# Side-chain swaps in a minibinder against a Rhodoferax winged helix-turn-helix protein

Target, a winged helix-turn-helix domain-containing protein from Rhodoferax sp.: MSSPNTSAPQPKLSGKLLIDTGMGSFLGDKRIRLLEAIDKTGSISQAAKAVPFSYKAAWDAVDDMNNVAPEPLVNRSTGGRNGGGTELTAFARRLIAFYRALEQASQLALERLTRNLEQSGVCDIDDFRQVSRTTVSPAPLPACTRDR

Starting binder, 68 residues: SFLIRQEITFHDPNGDVLTMTVVIDVDEDGVISIVAIVKDENGNPVPAERFPSEDVDAIKDVVEAVLQ

Predicted starting complex, target first:
Amino acid sequence: MSSPNTSAPQPKLSGKLLIDTGMGSFLGDKRIRLLEAIDKTGSISQAAKAVPFSYKAAWDAVDDMNNVAPEPLVNRSTGGRNGGGTELTAFARRLIAFYRALEQASQLALERLTRNLEQSGVCDIDDFRQVSRTTVSPAPLPACTRDR
Amino acid sequence: SFLIRQEITFHDPNGDVLTMTVVIDVDEDGVISIVAIVKDENGNPVPAERFPSEDVDAIKDVVEAVLQ
């Protein structure tokens, strides 16, 4: 198992996936990890330690998500169970699955894009700008592109 | 209705970065409207004719695959 090189001699693309609603900022990687930890532990306090969040930040994030979502994501247990634990709603579980599927598909697409840039000889930002400004088509190469 | 933002960062070998944000709007009928915003190293929008269409198409393909 090799460590990543601290020098980055080759170009690469990385991505960050965010989801908003009409009510505001909703989901990103850290909030999804919080929901997953709540699902695993049944406890916002324990989930906060795992991600990590401060206790207040975890509760604030849960409140924010519930306020901007079209349906509740987290319910408090009403008496008679595990002493008032915390449960994800079914909607929250579907949303986690959706976010993770989208994240995985996005990562694969970014890897394909990186390879395409390398094959085109794009090595730095100036190369990237040069390709977009070329008035003469580059010499044709056998393209491994998704033509129609 | 959701707004999906894919922030993409190009890391060149010299340590410079360019961050692009692709914004995808999925309305209540499932209609996808794609707005791609490319920003230079100073955070300013880059003109559309310099926009790398390969990046936009790849992100569109990802969204369509997930939302089927």

The site comprised a target strand (Lys12 to Thr21), adjoining loops, and helical surfaces around Phe98 to Leu117 and Ile125 to Arg133. The binder's first strand paired with the target strand through backbone hydrogen bonds, while its second strand and helix met hydrophobic side chains nearby. All structures and binding effects described here were computed, and none was tested experimentally.

Each variant was made from, and compared with, the best design so far. Its swaps, all in the binder, were carried forward only if it did better.

## p.Arg5Leu, p.His11Phe and p.Asp55Glu

These swaps gave a large predicted loss. The binder could no longer be placed reliably on the target. Leucine cannot form the salt bridge from Arg5 to target Asp20, nor phenylalanine the hydrogen bond from His11 to target Ser14, but neither change was tested alone.

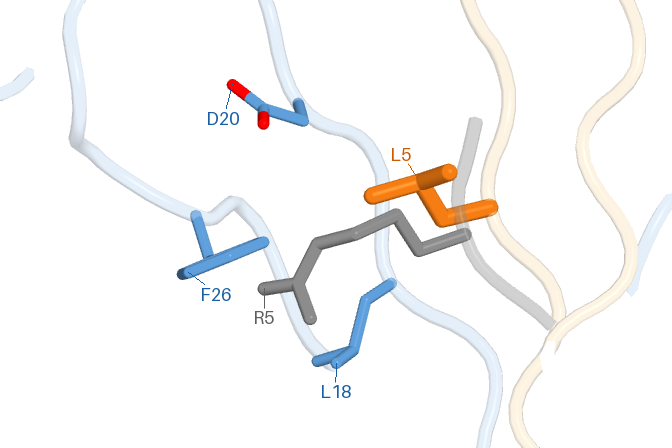
The p.Arg5Leu swap near target Leu18, Asp20 and Phe26, with the old side chain gray, the new one orange and target residues blue. Throughout, dashed lines are the polar contacts of just the one model drawn; the text goes by what most predictions agree on, which may be fewer bonds.

## p.Ile4Pro, p.Glu54Asp and p.Val62Ala

The modelled interface deteriorated, and the binding geometry became uncertain. Binder Ile4 and Val62 had both rested against target Leu102, whereas Glu54 had no stable partner. Proline suits strands poorly and alanine covers less surface than valine, so either could have disturbed this hydrophobic patch.

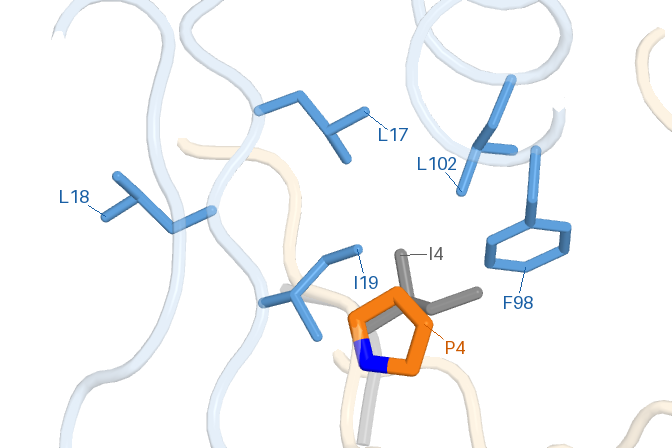
The p.Ile4Pro swap near target Leu17, Ile19, Phe98 and Leu102.

## p.Arg5Trp, p.Gln6Arg and p.Asp16Glu

A large loss was predicted, with no dependable model of the complex. Binder Gln6 had hydrogen-bonded to target Ser106, and Asp16 had only grazed target Ile125. The salt bridge to target Asp20 was again removed, a possible cause shared with the earlier Arg5 variant.

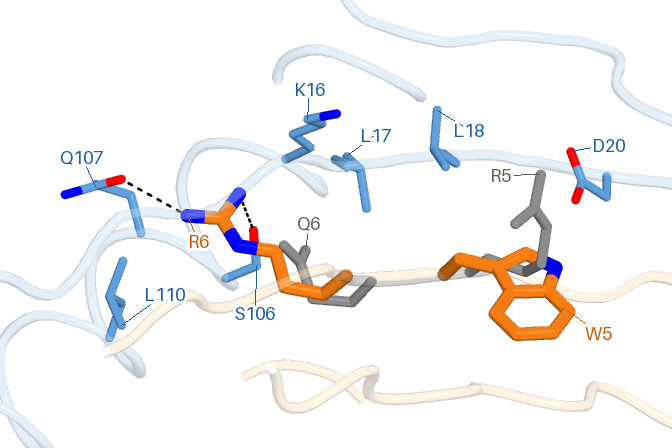
The p.Arg5Trp and p.Gln6Arg swaps near target Leu18, Asp20, Ser106 and Leu110.

## p.Glu7Asp and p.Asp12Gln

This pair produced a predicted loss and left the binder's position unresolved. Binder Glu7 had paired with the backbone of target Lys16 and leaned on Leu18. Binder Asp12 had hydrogen-bonded to the backbone of target Ile125, an interaction that the longer, neutral glutamine may reproduce poorly.

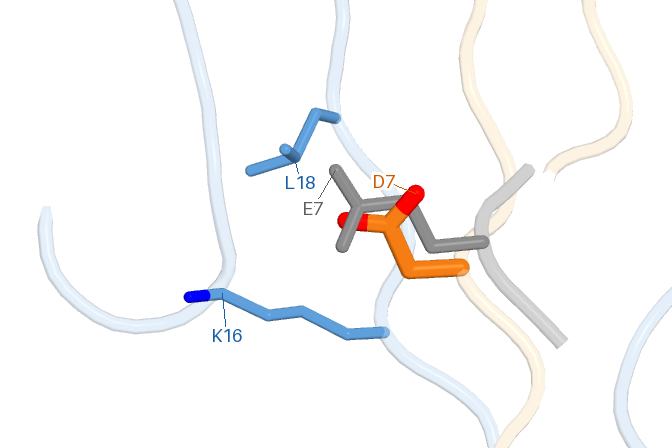
The p.Glu7Asp swap beside target Lys16 and Leu18.

## p.Glu7Val and p.His11Asp

The modelled interface was about as good as before. Binder Val7 and Asp11 kept their backbone bonds to target Lys16 and Lys12, although side-chain contacts with target Leu18, Lys12 and Ser14 disappeared. Strand pairing appeared to matter more here than the original side chains.

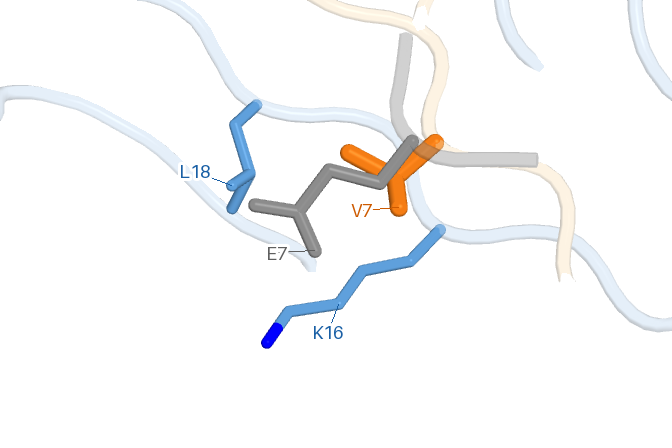
The p.Glu7Val swap beside target Lys16 and Leu18.

## p.Pro13Lys and p.Arg50Pro

The result was a predicted loss. Binder Pro13 had lain against target Pro9, Gln10 and Pro11, while Arg50 had skimmed target Ser132 and Arr133's side of the site. No credible pose remained to explain the outcome, though a new proline could have distorted the binder's helix.

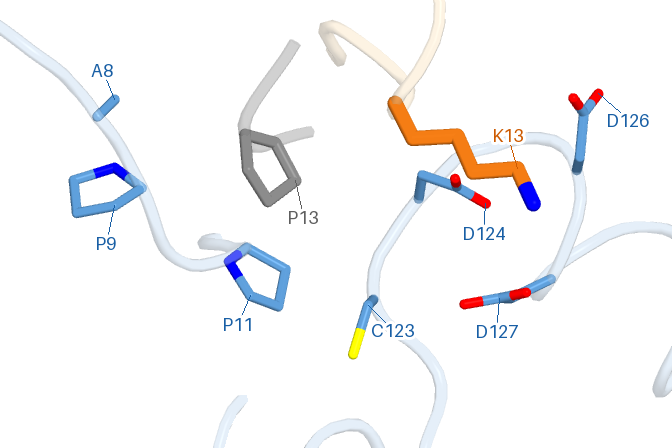
The p.Pro13Lys swap near target Pro9, Pro11 and Cys123, with the variant overlaid on the earlier design's pose.

## p.Leu3Lys, p.Glu7Lys and p.Leu18Thr

Predicted binding was essentially unchanged. Binder Lys3 and Lys7 preserved the backbone bonds to target Asp20 and Lys16, despite the charge reversal at position 7. Binder Thr18 still fitted against target Ile125 and Phe128, and added a hydrogen bond to Arg129.

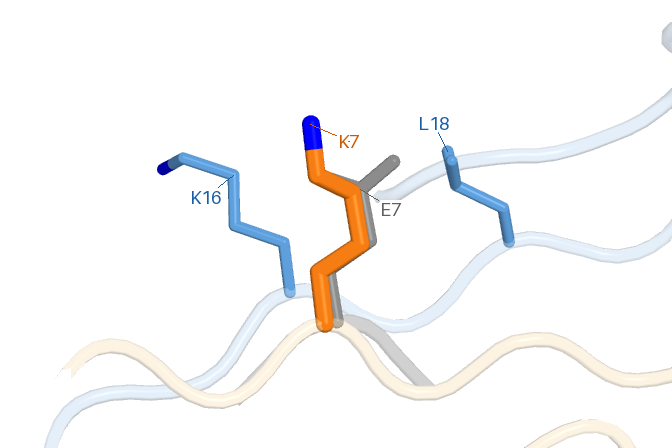
The p.Glu7Lys swap beside target Lys16 and Leu18.

## p.Gln6Phe, p.Pro13Tyr and p.Pro52Ala

The modelled interface improved, and this variant became the best design so far. Binder Phe6 traded a hydrogen bond to target Ser106 for packing against both Ser106 and Leu17. Binder Tyr13 contacted target Pro11, Cys123 and Cys144, and hydrogen-bonded to the backbones of Cys123 and Arg146. Binder Ala52 only brushed target Leu113.

The added hydrophobic contact and the new bonds were both plausible contributors. Replacing proline freed a backbone NH at position 13, which may have enabled the bond to target Cys123.

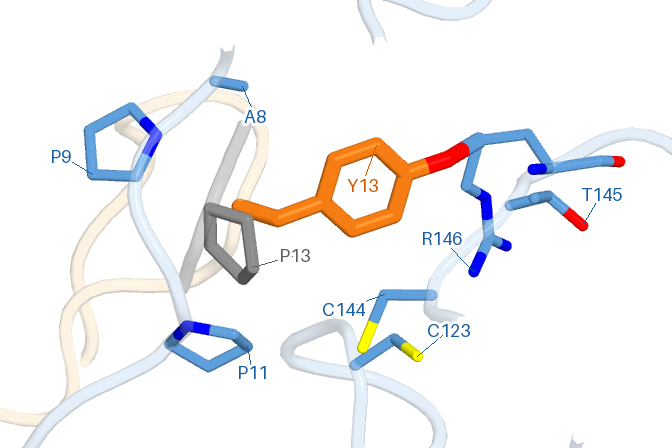
The p.Pro13Tyr swap among target Pro11, Cys123, Cys144 and Arg146.

## p.Leu3Met and p.Leu18Phe

These swaps brought a large predicted loss. Binder Met3 stayed paired with target Asp20, but Phe18 kept none of leucine's contacts with target Ile125, Phe128 and Arg129. The binder shifted, and its Phe10 lost target Val122 and Asp124. An aromatic ring may have been too bulky for position 18.

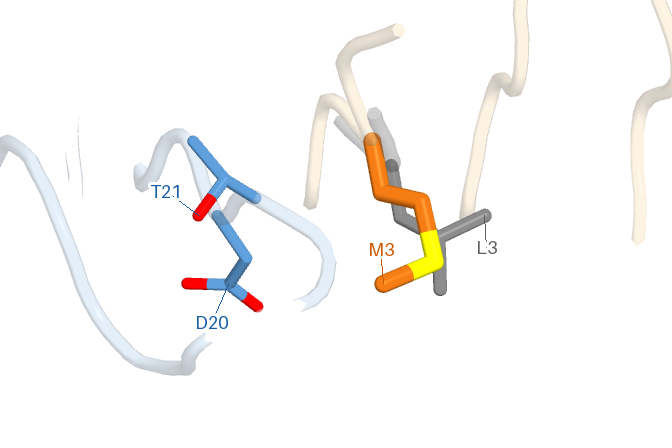
The p.Leu3Met swap near target Asp20 and Thr21, with the old binder overlaid on the new pose.

## p.Tyr13Pro and p.Leu18Tyr

A loss was predicted for this pair. Binder Pro13, lacking a backbone NH, made no hydrogen bond to target Cys123, and neighbouring Asp12 lost its hold on target Ile125. Binder Tyr18 reached only target Ile125, again suggesting that a ring fitted poorly where leucine and threonine had been accommodated.

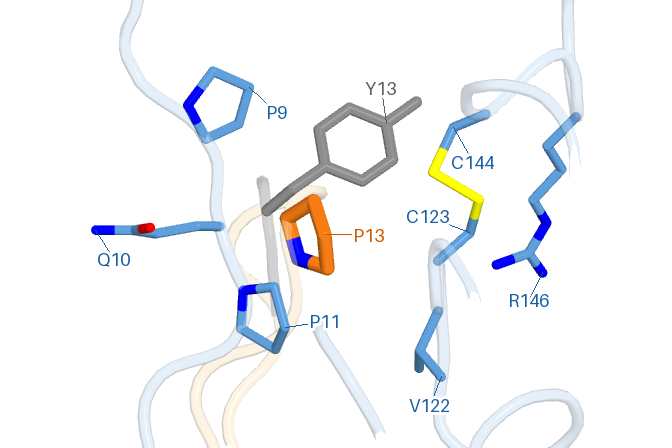
The p.Tyr13Pro swap among target Pro9, Pro11, Cys123 and Cys144.

## p.Phe6Met, p.Thr9Ala and p.Glu54Trp

Neither a gain nor a loss was predicted. Binder Met6 kept contact with target Ser106 but not Leu17, and Ala9 retained the backbone bond to target Ser14. Binder Trp54 exchanged a salt bridge with target Arg112 for packing against Leu117 and Val131, so opposing effects may have cancelled.

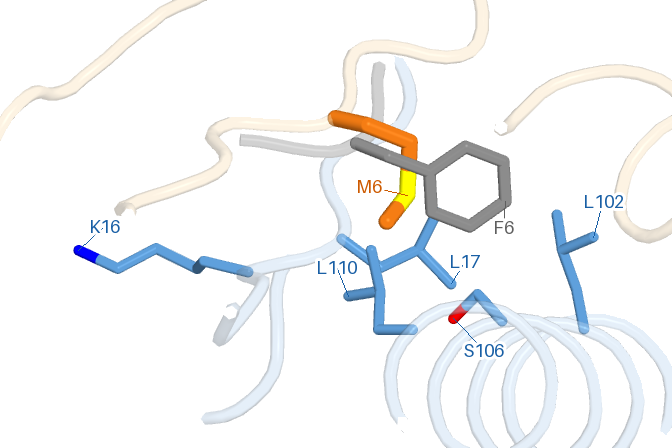
The p.Phe6Met swap near target Leu17, Leu102, Ser106 and Leu110.

## p.Glu7Ile and p.Arg50Lys

The modelled interface held roughly steady. Binder Ile7, a good strand former, maintained both the backbone bond to target Lys16 and the packing against Leu18. Binder Lys50, like the arginine before it, made only glancing contact near target Ser132.

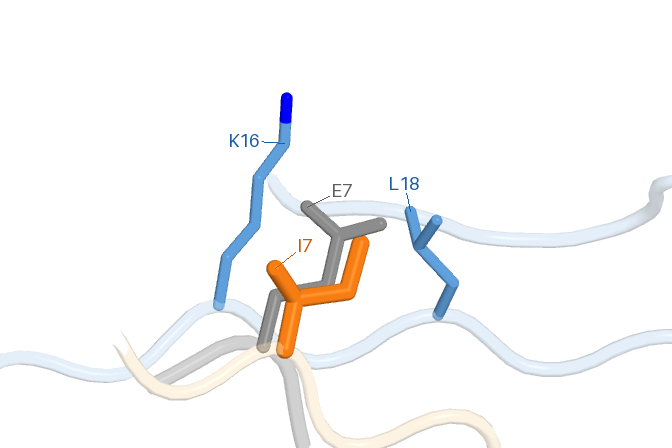
The p.Glu7Ile swap beside target Lys16 and Leu18.

## p.Phe2Lys, p.Tyr13His and p.Val66Leu

The modelled interface deteriorated sharply, leaving no trustworthy placement. Binder Phe2 had covered target Ile19 and Thr21, Val66 had met target Phe98, and Tyr13 had engaged the loops around target Cys123. Putting a charge against hydrophobic Ile19 was one possible cause among the three changes.

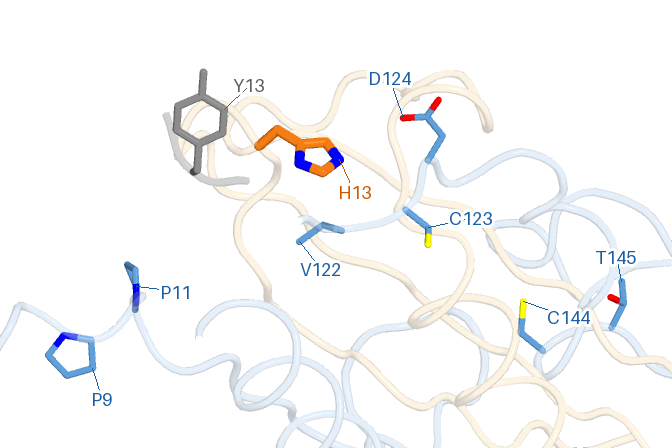
The p.Tyr13His swap near target Pro11, Cys123 and Cys144.

## p.Phe2Arg, p.Phe6Pro and p.Arg50Gln

This combination gave a large predicted loss and an ill-defined complex. It removed the binder's rings from target Ile19 and Leu17 and placed a proline in the middle of the pairing strand. Either seemed a likelier cause than the change to binder Arg50, which had hardly touched the target.

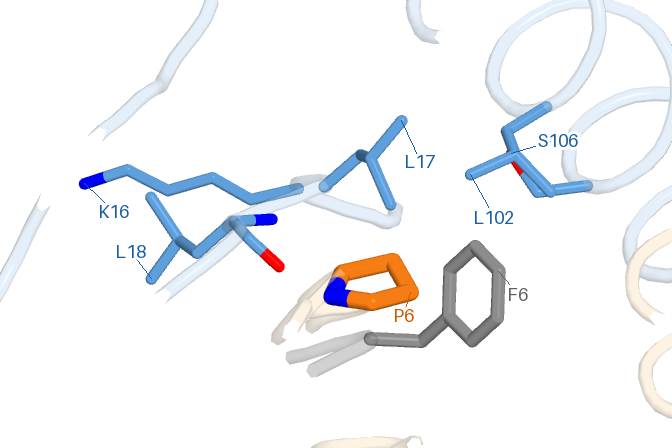
The p.Phe6Pro swap near target Leu17, Leu102 and Ser106, with the variant overlaid on the earlier design's pose.

## p.Phe2Met, p.His11Leu and p.Asp12Asn

Predicted binding fell steeply, and no pose could be assigned with confidence. The swaps removed the binder's ring at position 2, its side-chain partner for target Ser14, and its charge beside the backbone of target Ile125. Every Phe2 replacement had accompanied a large loss, hinting that the ring mattered, although none was isolated.

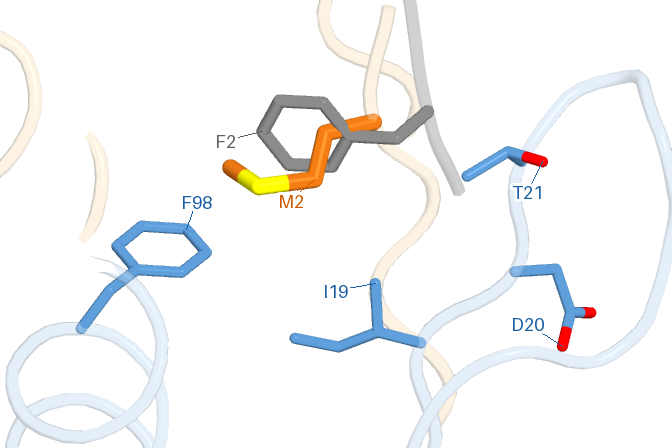
The p.Phe2Met swap near target Ile19, Thr21 and Phe98, with the variant overlaid on the earlier design's pose.

## p.Leu3Ile, p.Val17Arg and p.Glu54His

A large predicted loss followed, with the binder's placement in doubt. Binder Leu3 had contributed a backbone bond to target Asp20, and Val17 had only just reached target Ile125. Binder Glu54 had bridged to target Arg112, but that bridge had been lost before without a net penalty. The contacts did not explain this result.

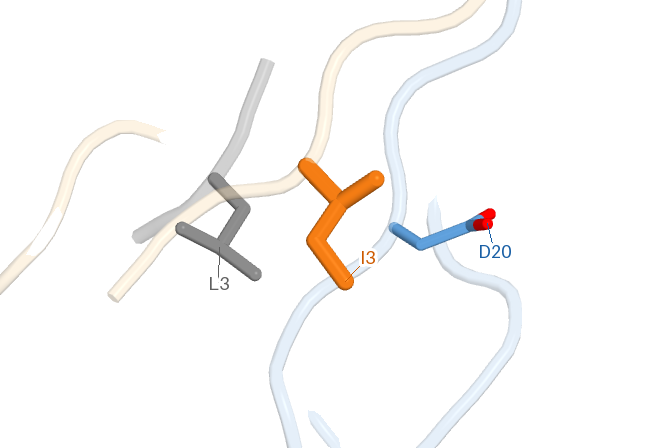
The p.Leu3Ile swap beside target Asp20.

## p.Leu3Phe, p.Thr9Val and p.Phe10Tyr

The modelled interface deteriorated greatly and yielded no reliable geometry. Binder positions 3 and 9 had bonded through their backbones, whereas Phe10 had nestled among target Pro11, Leu13, Leu117, Val122, Ile125 and Phe128. A hydroxyl in this hydrophobic pocket could be costly, though the other swaps may also have contributed.

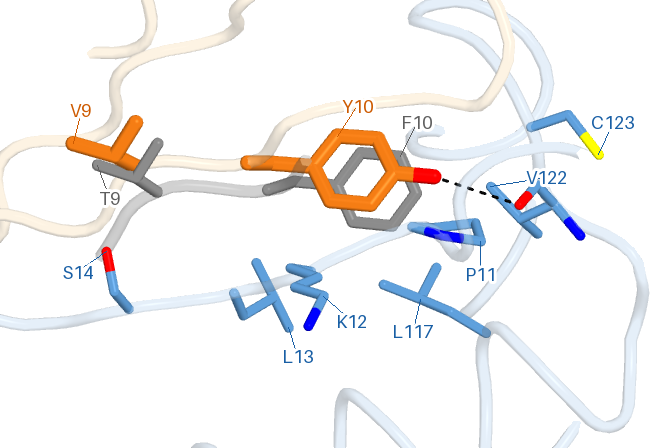
The p.Phe10Tyr and p.Thr9Val swaps near target Leu13, Ser14, Leu117 and Val122.

## p.Leu3Ile and p.Asp55Leu

This pair gave a predicted gain and was carried forward. Binder Ile3 kept the backbone bond to target Asp20, so isoleucine alone was unlikely to explain the earlier loss. Binder Asp55 had merely skirted target Ala109 and Leu113, whereas Leu55 settled against Ser106.

Along the binder's helix, Glu54, Ile59 and Val62 gained contacts with target Leu113, Leu102 and Phe98, respectively, although Val62 left Ala105. Removing a charge from this largely hydrophobic face probably helped the helices fit together.

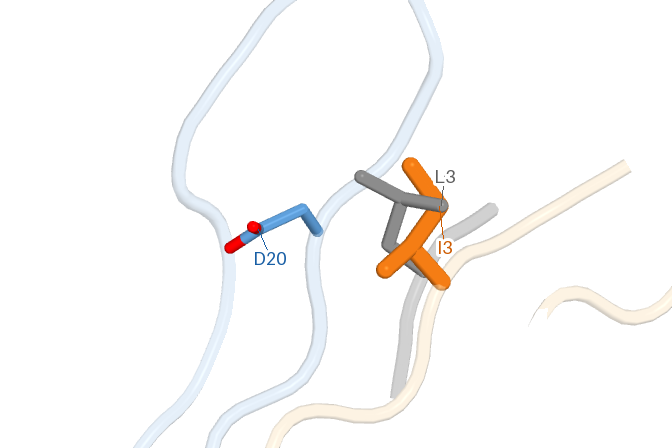
The p.Leu3Ile swap beside target Asp20.

## p.His11Leu, p.Tyr13Lys and p.Phe51Leu

The modelled interface improved, and these swaps were retained. Binder Leu11 and Lys13 made fewer side-chain contacts than their predecessors but kept the backbone bonds to target Lys12 and Cys123. Binder Leu51 stayed against target Leu113 and gave up Phe128.

The new contacts lay along the binder's helix: Glu49 formed a backbone bond with target Ser132, Arg50 met target Leu113, and Leu55 reached target Leu110. The smaller residue at position 51 may have let the helix reseat. Leu11 and Lys13 had each appeared in a variant with a predicted loss, which showed how much an outcome could depend on the accompanying swaps and background.

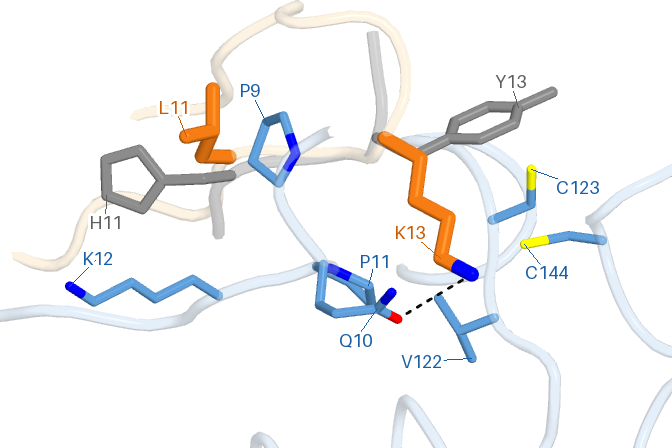
The p.Tyr13Lys and p.His11Leu swaps near target Pro11, Lys12, Cys123 and Cys144.

## The resulting design

The last variant was the best overall, with a large predicted gain over the start and a confidently modelled interface. It carried p.Leu3Ile, p.Gln6Phe, p.His11Leu, p.Pro13Lys, p.Phe51Leu, p.Pro52Ala and p.Asp55Leu.

Final binder: SFIIRFEITFLDKNGDVLTMTVVIDVDEDGVISIVAIVKDENGNPVPAERLASELVDAIKDVVEAVLQ

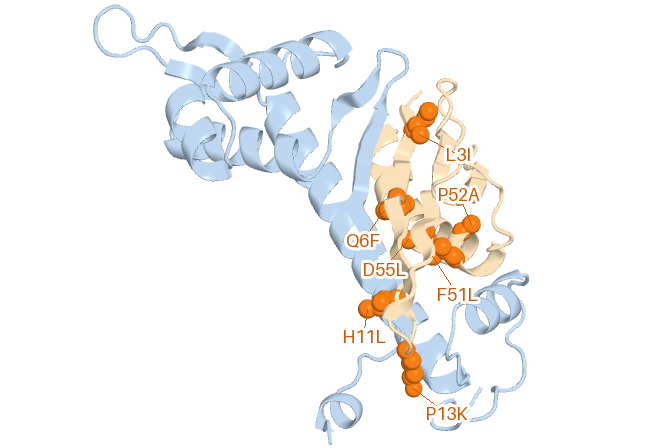
The final complex, with the target pale blue, the binder pale orange and side chains that differ from the start as orange spheres.

## What the predictions favor

The predictions favored an unbroken binder strand, with positions 3, 5, 7, 9 and 11 pairing with target Asp20, Leu18, Lys16, Ser14 and Lys12. Positions 3, 7, 9 and 11 accepted alternative side chains, while arginine was preferred at 5, opposite target Asp20. Between them, hydrophobic residues met the target: Phe2 at Phe98, Ile4 at Leu102, Phe6 at Leu17, Ile8 at Leu110, and Phe10 in the pocket around Leu13.

Beyond the strand, the models favored binder Asp12 beside the backbone of target Ile125, tyrosine or lysine at 13 for backbone bonding to target Cys123, and leucine or threonine at 18 against target Ile125 and Phe128. On the binder's helix, aliphatic residues at 51, 55, 59, 62 and 66 covered the target's surface from Leu113 to Phe98.

The changes to avoid were new prolines in the pairing strand or helix, aromatic rings at 18, and replacement of binder Phe2, Arg5, Phe10 or Asp12. Each accompanied a predicted loss, but always alongside other swaps, so these preferences remain inferences.